Minibinder variants against a HeH/LEM domain-containing protein

Target sequence: MPKYTYQGEMGRISARTEAGPVVLPKGTEVELTEEQHEALVDHPVFAALEKSGELFVSEVKKAKSSGKGGKAAADATKAALEAQLATVKAKLTELNIEFGEDENIEDLQAKLDQAN

Starting binder, 94 residues: SNEVRALRRLLRAIAYVPDAIVAPESSSPRSMYRTVLRYARLVRRAQGIRGSRRVERFIDLFARFVVRNMSKGPTYEQWERLTDDLLERFLRSN

Structure prediction before any mutation:
Amino acid sequence: MPKYTYQGEMGRISARTEAGPVVLPKGTEVELTEEQHEALVDHPVFAALEKSGELFVSEVKKAKSSGKGGKAAADATKAALEAQLATVKAKLTELNIEFGEDENIEDLQAKLDQAN
Amino acid sequence: SNEVRALRRLLRAIAYVPDAIVAPESSSPRSMYRTVLRYARLVRRAQGIRGSRRVERFIDLFARFVVRNMSKGPTYEQWERLTDDLLERFLRSN
């Protein structure tokens, strides 16, 4: 499920969609339904916020790599996460995109996706 | 003519701004005006539309119009009609 994080100046941002209302409090990661996400794809304000770096959207497919099937092997999961972090950081460095060393994988992947 | 097409494209995009910027209960008209201006300009830049003097005058007019009309609670369809009328009047005068 896609995850949205609003980081702009307002305390929150919202939209009324055909799939129901969406409210994004500043600094809070919010999971949206696929229907809500699809309704926002063409929303001009949300698109502008994403382009300006004030809105972050995580891909649904990135959530698949953290599925419950992997949690049974906690050590293997930790190693896989570390490898994924290293891979994403390497890609961001190749593109000359700044990032924090303590940012989580979701934030780093969002930056990489925005670069395209 | 290019600028008229840009203004029409801009209007279609910024018409979403009032609905997206849910103000706190204590928002003043001045605070709402400033916020609408900011987001309309953000949308303008994201659409690749130059901030010419005429475009900026339209954005100012739009923000003032939003402050005066959004307290009445127009539906999205009513809002579209109102903003289309606003643009037509603006183009006749400018």
């Amino acid at each position: 499920m896609p995850k949205y994080t609003y980081q702009g100046e307002m305390g929150r941002i919202s939209a009324r969609t055909e799939a129901g209302p969406v409210v994004l409090p500043k600094g809070t990661e919010v999971e949206l339904t696929e229907e809500q996400h699809e309704a926002l794809v063409d929303h001009p304000v949300f698109a502008a916020l994403e382009k300006s770096g004030e809105l972050f959207v995580s891909e649904v497919k990135k959530a698949k790599s953290s599925g419950k099937g992997g949690k049974a092997a906690a050590d293997a999961t930790k190693a896989a996460l570390e490898a994924q972090l290293a891979t994403v950081k390497a890609k961001l460095t190749e593109l000359n995109i700044e990032f924090g060393e303590d940012e989580n994988i979701e934030d780093l992947q969002a930056k990489l996706d925005q670069a395209n | 003519s290019n600028e008229v097409r840009a203004l029409r494209r801009l209007l279609r995009a910024i018409a979403y701004v009032p609905d997206a910027i849910v103000a706190p209960e204590s928002s003043s008209p001045r605070s709402m005006y400033r916020t609408v201006l900011r987001y309309a300009r953000l949308v303008r830049r994201a659409q690749g539309i130059r901030g010419s003097r005429r475009v900026e005058r339209f954005i100012d007019l739009f923000a003032r119009f939003v402050v005066r009309n959004m307290s009445k609670g127009p539906t999205y369809e009513q809002w579209e009609r109102l903003t289309d009328d606003l643009l037509e009047r603006f183009l006749r005068s400018n």

The target site joined a largely nonpolar helical patch (Pro44, Val45, Ala48, Leu49), a strand from Arg12 to Arg16, and a loop carrying Glu9 and Met10. The binder met it with helices 1 and 2. All structures and binding changes were computed rather than measured, with each outcome reflecting how a structure prediction model scored that variant's interface. The starting binder was the first baseline. Mutated residues are always the binder's, and their contact partners the target's.

Design 1 was A13F/V22D/Y33R. In helix 1, Ala13 rested on target Pro44 and Val22 grazed Met10, Arg12 and Ser14; Tyr33 in helix 2 had no lasting contact. The variant was far inferior by the score. It could not be placed reliably, perhaps because phenylalanine crowded Pro44.

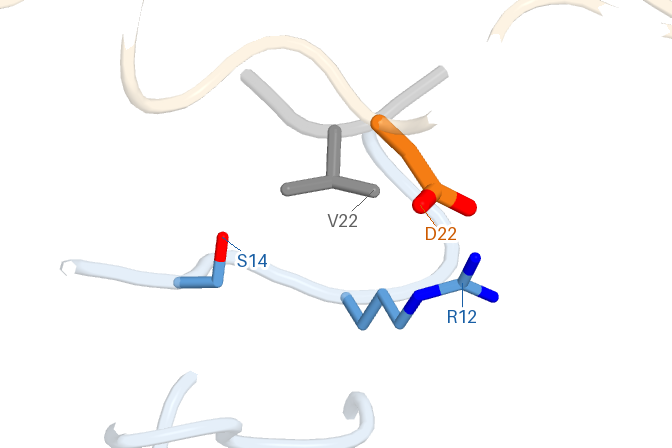
V22D overlaid on the baseline pose near target Arg12 and Ser14, with the old side chain gray, the new one orange and target residues blue. Here and below, any dashes link polar atoms that lie close in one sampled model; some don't hold up in repeat predictions, and the text doesn't count them.

Design 2 carried D19I/Q47M. Asp19 in helix 1 held target Arg16 through a salt bridge and a hydrogen bond to its backbone, while Gln47 in helix 2 brushed Pro44. The modelled interaction got much weaker. No dependable pose emerged, plausibly because isoleucine could supply neither polar bond.

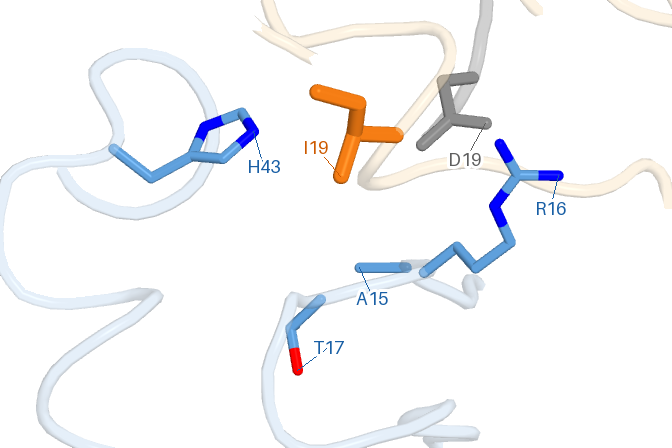
D19I with target Ala15, Arg16, Thr17 and His43.

Design 3 combined D19S/L42A/A46S. Asp19 paired with target Arg16; in helix 2, Leu42 lay against Ala48 and Leu49, and Ala46 met Ala48 and Lys51. The set was predicted to be strongly deleterious. Docking became uncertain, possibly from losing a charge pair and nonpolar surface together.

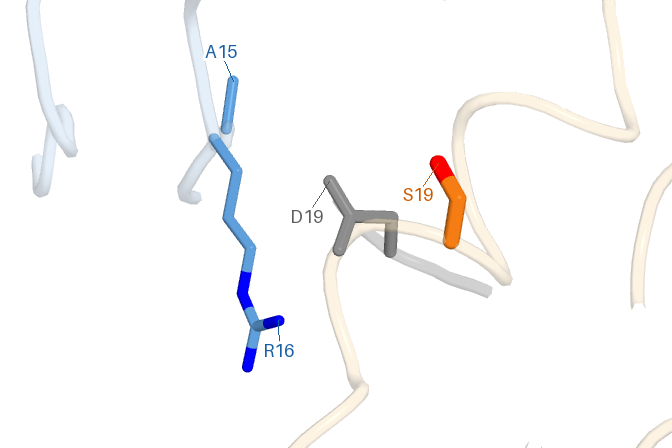
D19S overlaid on the baseline pose near target Ala15 and Arg16.

Design 4 introduced Y16I/L42V. Tyr16 in helix 1 covered target His43 and Pro44, and Leu42 contacted Ala48 and Leu49. This was expected to be a much weaker binder. Its placement was unresolved; the shorter, beta-branched side chains may have lacked reach or strained the helices.

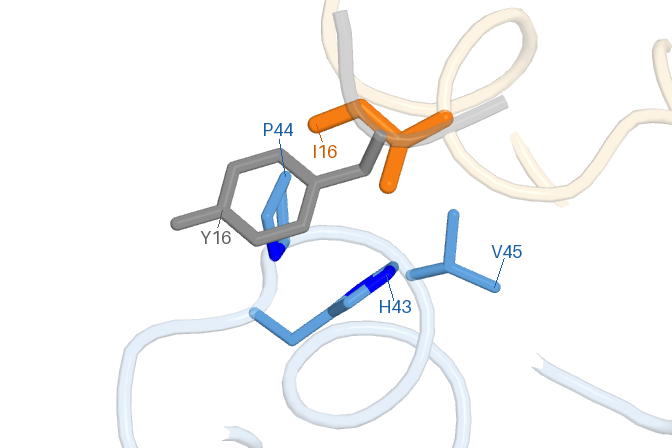
Y16I with target His43, Pro44 and Val45.

Design 5, A13V/L42F, changed Ala13, on target Pro44, and Leu42, on Ala48 and Leu49. By the score it was markedly inferior. No trustworthy complex formed in the model, suggesting that the added bulk fitted poorly against the target helix.

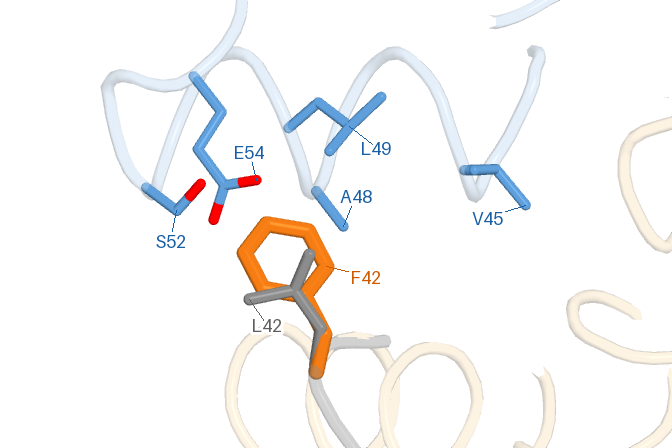
L42F overlaid on the baseline pose near target Ala48, Leu49 and Ser52.

Design 6 was A13Y/A20D. Ala13 touched target Pro44, while Ala20 in helix 1 sat on Val45 and shared a backbone hydrogen bond with Ser14. The modelled interaction weakened sharply, leaving no reliable pose. Burying a carboxylate beside Val45 was a likely cost, though the tyrosine may also have interfered.

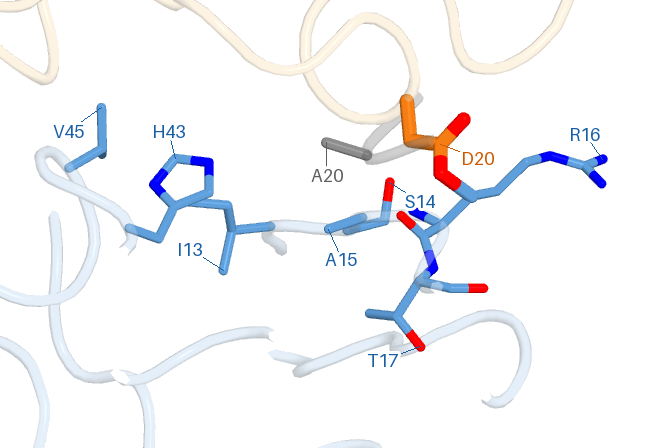
A20D with target Ile13, Ser14, His43 and Val45.

Design 7 made the mutations V22I/L42I. Val22 skimmed target Met10, Arg12 and Ser14, and Leu42 leaned on Ala48 and Leu49. The pair was predicted to be deleterious. The pose was uncertain, so contacts offered no explanation.

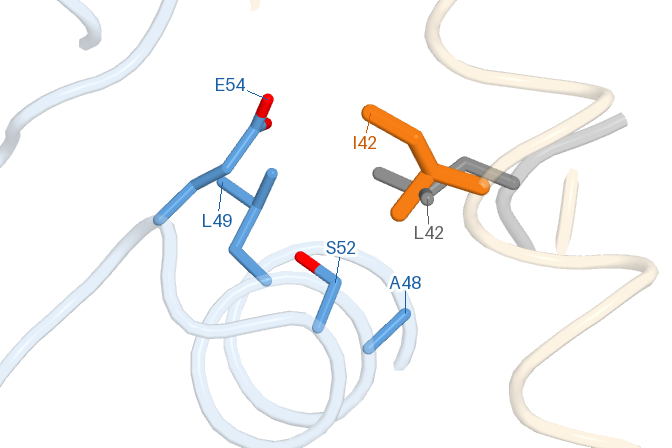
L42I with target Ala48, Leu49, Ser52 and Glu54.

Design 8 carried Y16M/Y39F/V43M. Tyr16 lay on target His43 and Pro44. In helix 2, Tyr39 hydrogen-bonded to Tyr6 and touched Met10 and Leu49, and Val43 met Val45. A much weaker binder was expected. It found no settled position, perhaps because flexible methionines fitted the helical patch poorly.

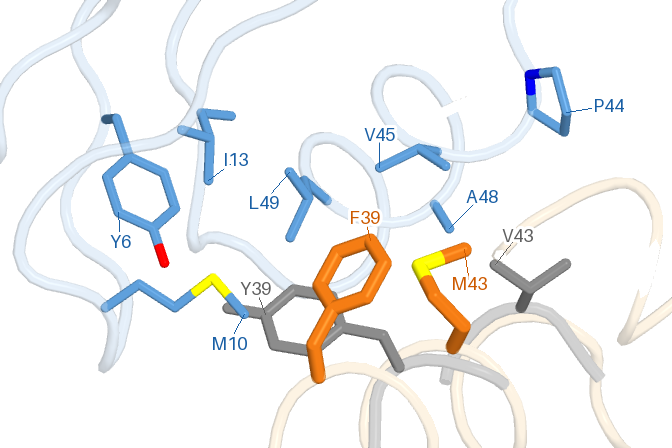
Y39F/V43M with target Tyr6, Met10, Val45 and Leu49.

Design 9 was P24E/Y39L. Pro24, in the loop after helix 1, had no lasting contact, whereas Tyr39 engaged target Tyr6, Met10 and Leu49. The modelled interaction got stronger, and both mutations entered the baseline. Glu24 lay against Met10 and Gly11 and hydrogen-bonded to the backbone of Gly11 and Arg12, while binder Ala23 gained packing on Arg12. Leu39 made only glancing contact. The loop's new grip probably supplied the gain, although neither mutation was tested alone.

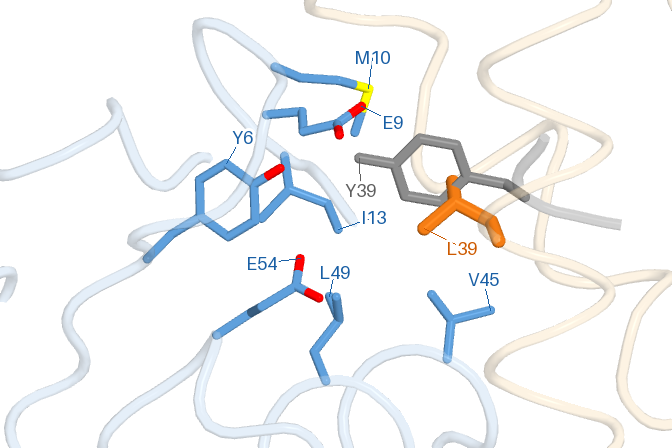
Y39L with target Tyr6, Met10 and Leu49.

Design 10 added D19F/A46Y to this baseline. Asp19 bonded to target Ser14 and Arg16, and Ala46 met Ala48 and Lys51. The result was inferior by the score. Tyr46 spread over Ala47, Ala48 and Lys51, but Phe19 kept only its backbone bond to Ser14, and binder Ala20 lost Val45 and one bond to Ser14. Extra packing apparently did not repay the loosened hold on the strand.

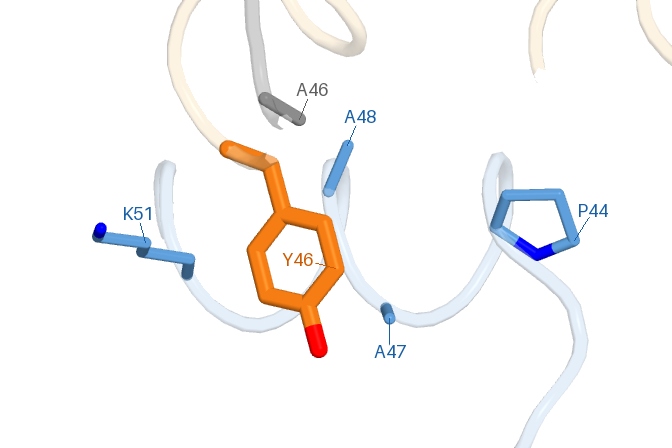
A46Y with target Pro44, Ala47, Ala48 and Lys51.

Design 11 combined A23G/E24Q/R38E. Ala23 touched target Arg12, Ser14 and Val23, Glu24 held Met10 through Arg12, and Arg38 in helix 2 formed salt bridges with Glu9 and Glu54. The modelled interaction got weaker. Gly23 and Gln24 both bonded to Arg12, but the alanine's packing was gone and Glu38 sat near Glu9, where like charges probably repelled.

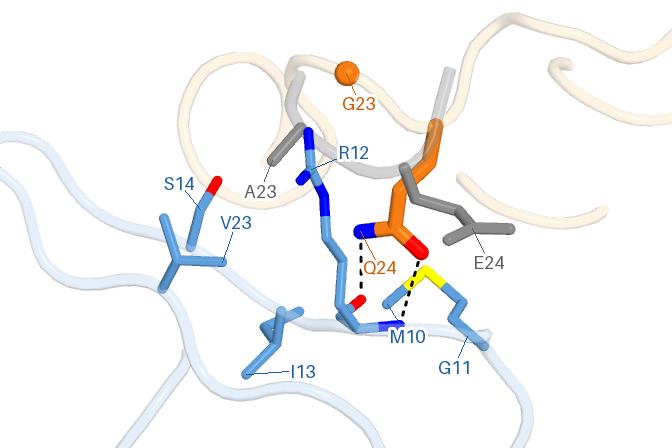
A23G/E24Q with target Met10, Arg12, Ser14 and Val23.

Design 12 was E24D/L39E/L42P. Glu24 bonded to target Gly11 and Arg12, while both leucines lightly touched Leu49 and nearby residues. The prediction was strongly deleterious, with no credible pose. Proline may have disrupted helix 2, and Glu39 would have brought charge to a nonpolar surface.

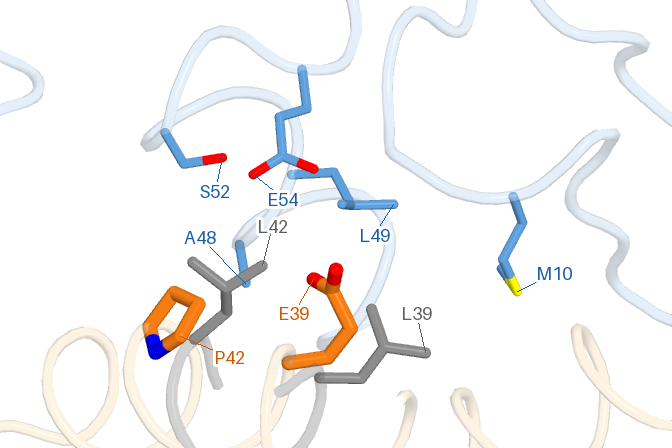
L39E/L42P overlaid on the baseline pose near target Met10, Ala48 and Leu49.

Design 13 introduced A20H/A23L/V43W. Ala20 nestled against target Ile13 and Val45, Ala23 against Arg12 and Val23, and Val43 against Val45. It was expected to bind far more weakly. The model could not seat it reliably, likely because larger side chains held the surfaces apart.

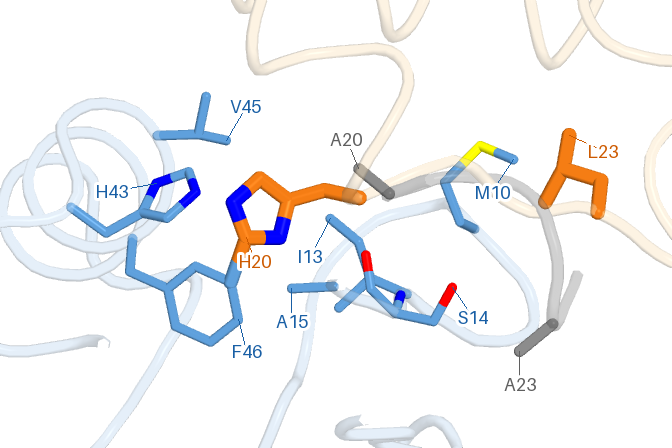
A20H/A23L with target Ile13, Ser14, His43 and Val45.

Design 14 carried E24Q/L42R/V43I. Glu24 held target Gly11 and Arg12, Leu42 skirted the target helix and Glu54, and Val43 touched Val45. By the score it was inferior. Yet Gln24 kept both hydrogen bonds, Arg42 formed a salt bridge with Glu54, and Ile43 reached Ala48 as well as Val45. The contacts did not explain the loss.

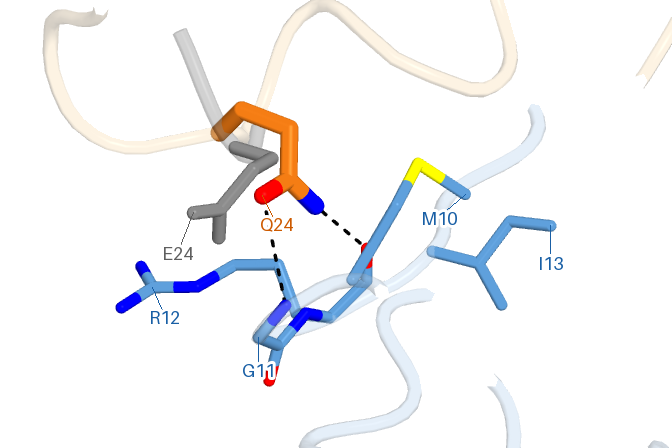
E24Q with target Met10, Gly11, Arg12 and Ile13.

Design 15 was D19N/A20G. Asp19 paired with target Arg16, and Ala20 engaged Ile13, Ser14 and Val45. The modelled interaction became far weaker and its geometry uncertain. Asparagine removed a charge, and glycine removed a methyl group and freed the backbone; either could have undone the pairing with the strand.

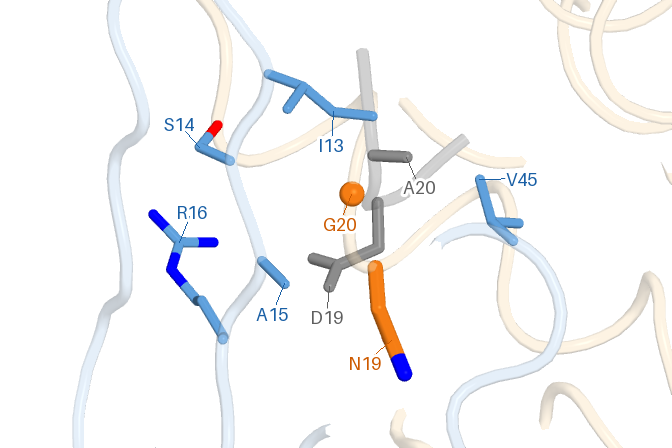
D19N/A20G with target Ile13, Ser14, Arg16 and Val45.

Design 16, L42H/Q47F, replaced two residues in light contact: Leu42 near target Ala48, Leu49, Ser52 and Glu54, and Gln47 near Pro44. It was predicted to be highly deleterious. His42 hydrogen-bonded to Glu54 and Phe47 rested on Pro44, which left so large a drop unexplained.

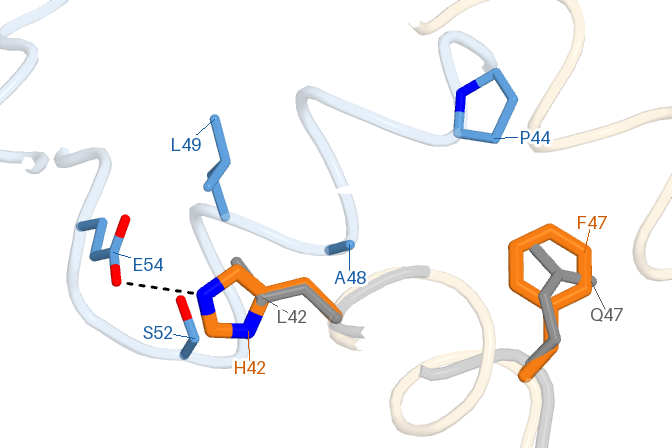
L42H/Q47F with target Pro44, Ala48, Leu49 and Glu54.

Design 17 combined V22E/S26F/T75S. Val22 grazed target Ser14, and the binder's loop residues Ser26 and Thr75 had no lasting contact. The variant was far superior by the score and became the baseline. Glu22 formed a salt bridge with Arg16 and bonded through its backbone to Ser14, Phe26 met Met10, and Ser75 stayed off the interface. Binder Asp19 gained a hydrogen bond to His43 but lost packing on Arg16, and hydrogen bonds to target Arg12 and Lys51 also lapsed. A second acid near Arg16 plausibly helped, though no mutation was isolated.

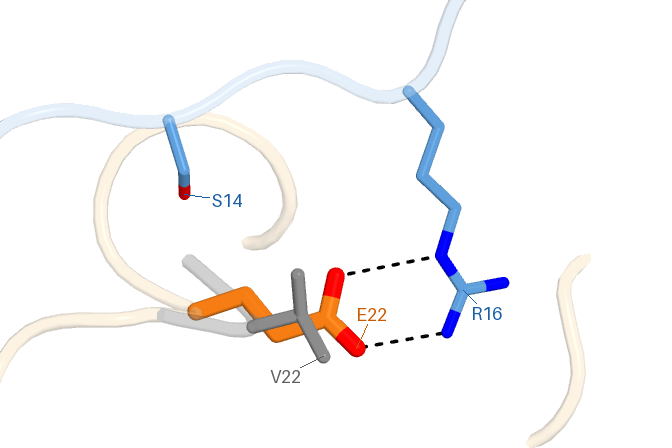
V22E with target Ser14 and Arg16.

Design 18 applied D19N/F26Y. Asp19 touched target Ala15 and bonded to Ser14, Arg16 and His43, while Phe26 lay on Met10. This was expected to be a far weaker binder. Asn19 kept the bonds to Arg16 and His43, but binder residues 19, 22 and 23 all lost theirs to Ser14, and Tyr26 scarcely reached Met10. The charge at position 19 may have helped align the whole segment.

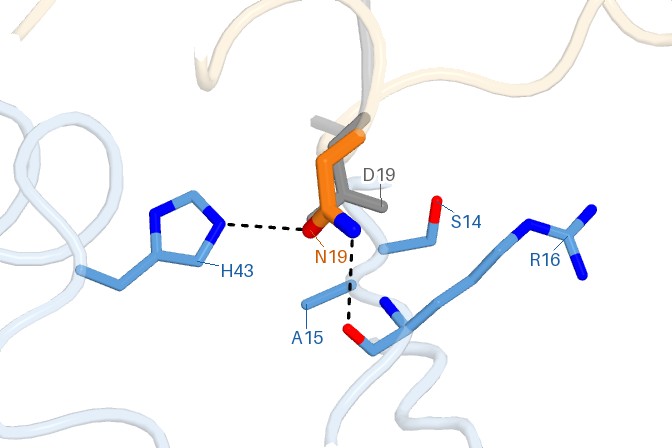
D19N with target Ser14, Ala15, Arg16 and His43.

Design 19 was L11A/Y76V. Neither Leu11 in helix 1 nor Tyr76 in helix 4 touched the target consistently. The pair was predicted to be beneficial and was kept. Neither replacement made lasting contact, and binder Phe26 lost its packing on Met10. The contacts gave no reason for the gain; a shift within the binder's fold was one possibility.

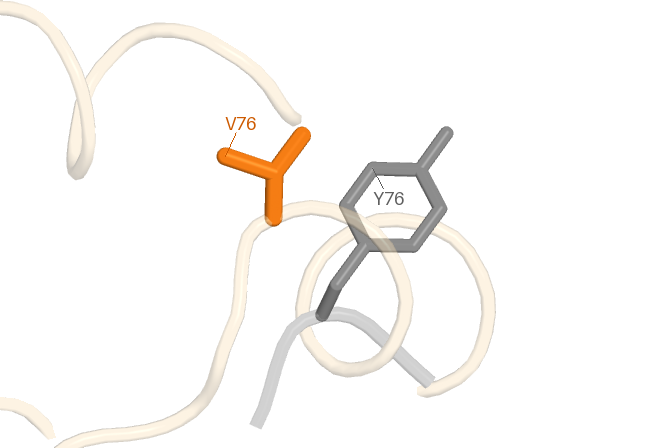
Y76V, with no target residue close enough to be drawn.

Design 19 was the best overall, carrying L11A/V22E/P24E/S26F/Y39L/T75S/Y76V. It was far superior to the start by the score, and its interface was predicted with confidence.

Final sequence: SNEVRALRRLARAIAYVPDAIEAEEFSSPRSMYRTVLRLARLVRRAQGIRGSRRVERFIDLFARFVVRNMSKGPSVEQWERLTDDLLERFLRSN

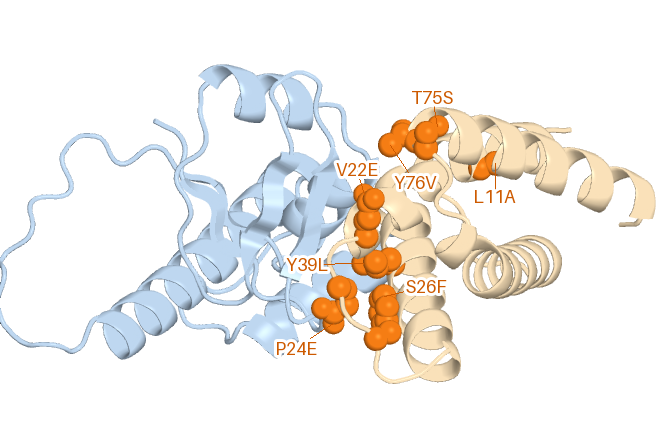
The final complex, with the target pale blue, the binder pale orange and side chains that differ from the start as orange spheres.

Overall, the predictions favored a binder whose residues 19 to 24 followed the target strand, with backbone hydrogen bonds converging on target Ser14. Acids suited three positions: Asp19 by target His43 and the Arg16 backbone, Glu22 by Arg16, and Glu24 by Gly11 and Arg12. Between them, small Ala20 and Ala23 allowed a close approach, and Ile21 joined binder Thr35 on target Met10. The target's helical patch favored binder Tyr16 and the modest nonpolar side chains of Ala13, Leu42, Val43 and Ala46, while binder Arg38 complemented target Glu9.

Because mutations always came in groups, the cautions remained inferences. The predictions disfavored every design that replaced binder Asp19, Ala20 or Leu42, enlarged Ala13 or Val43, reversed the charge at position 38, or put proline in helix 2. New contacts around the target helix were not enough to improve predicted binding, whereas both gains that involved interface mutations came with a fuller hold along the strand.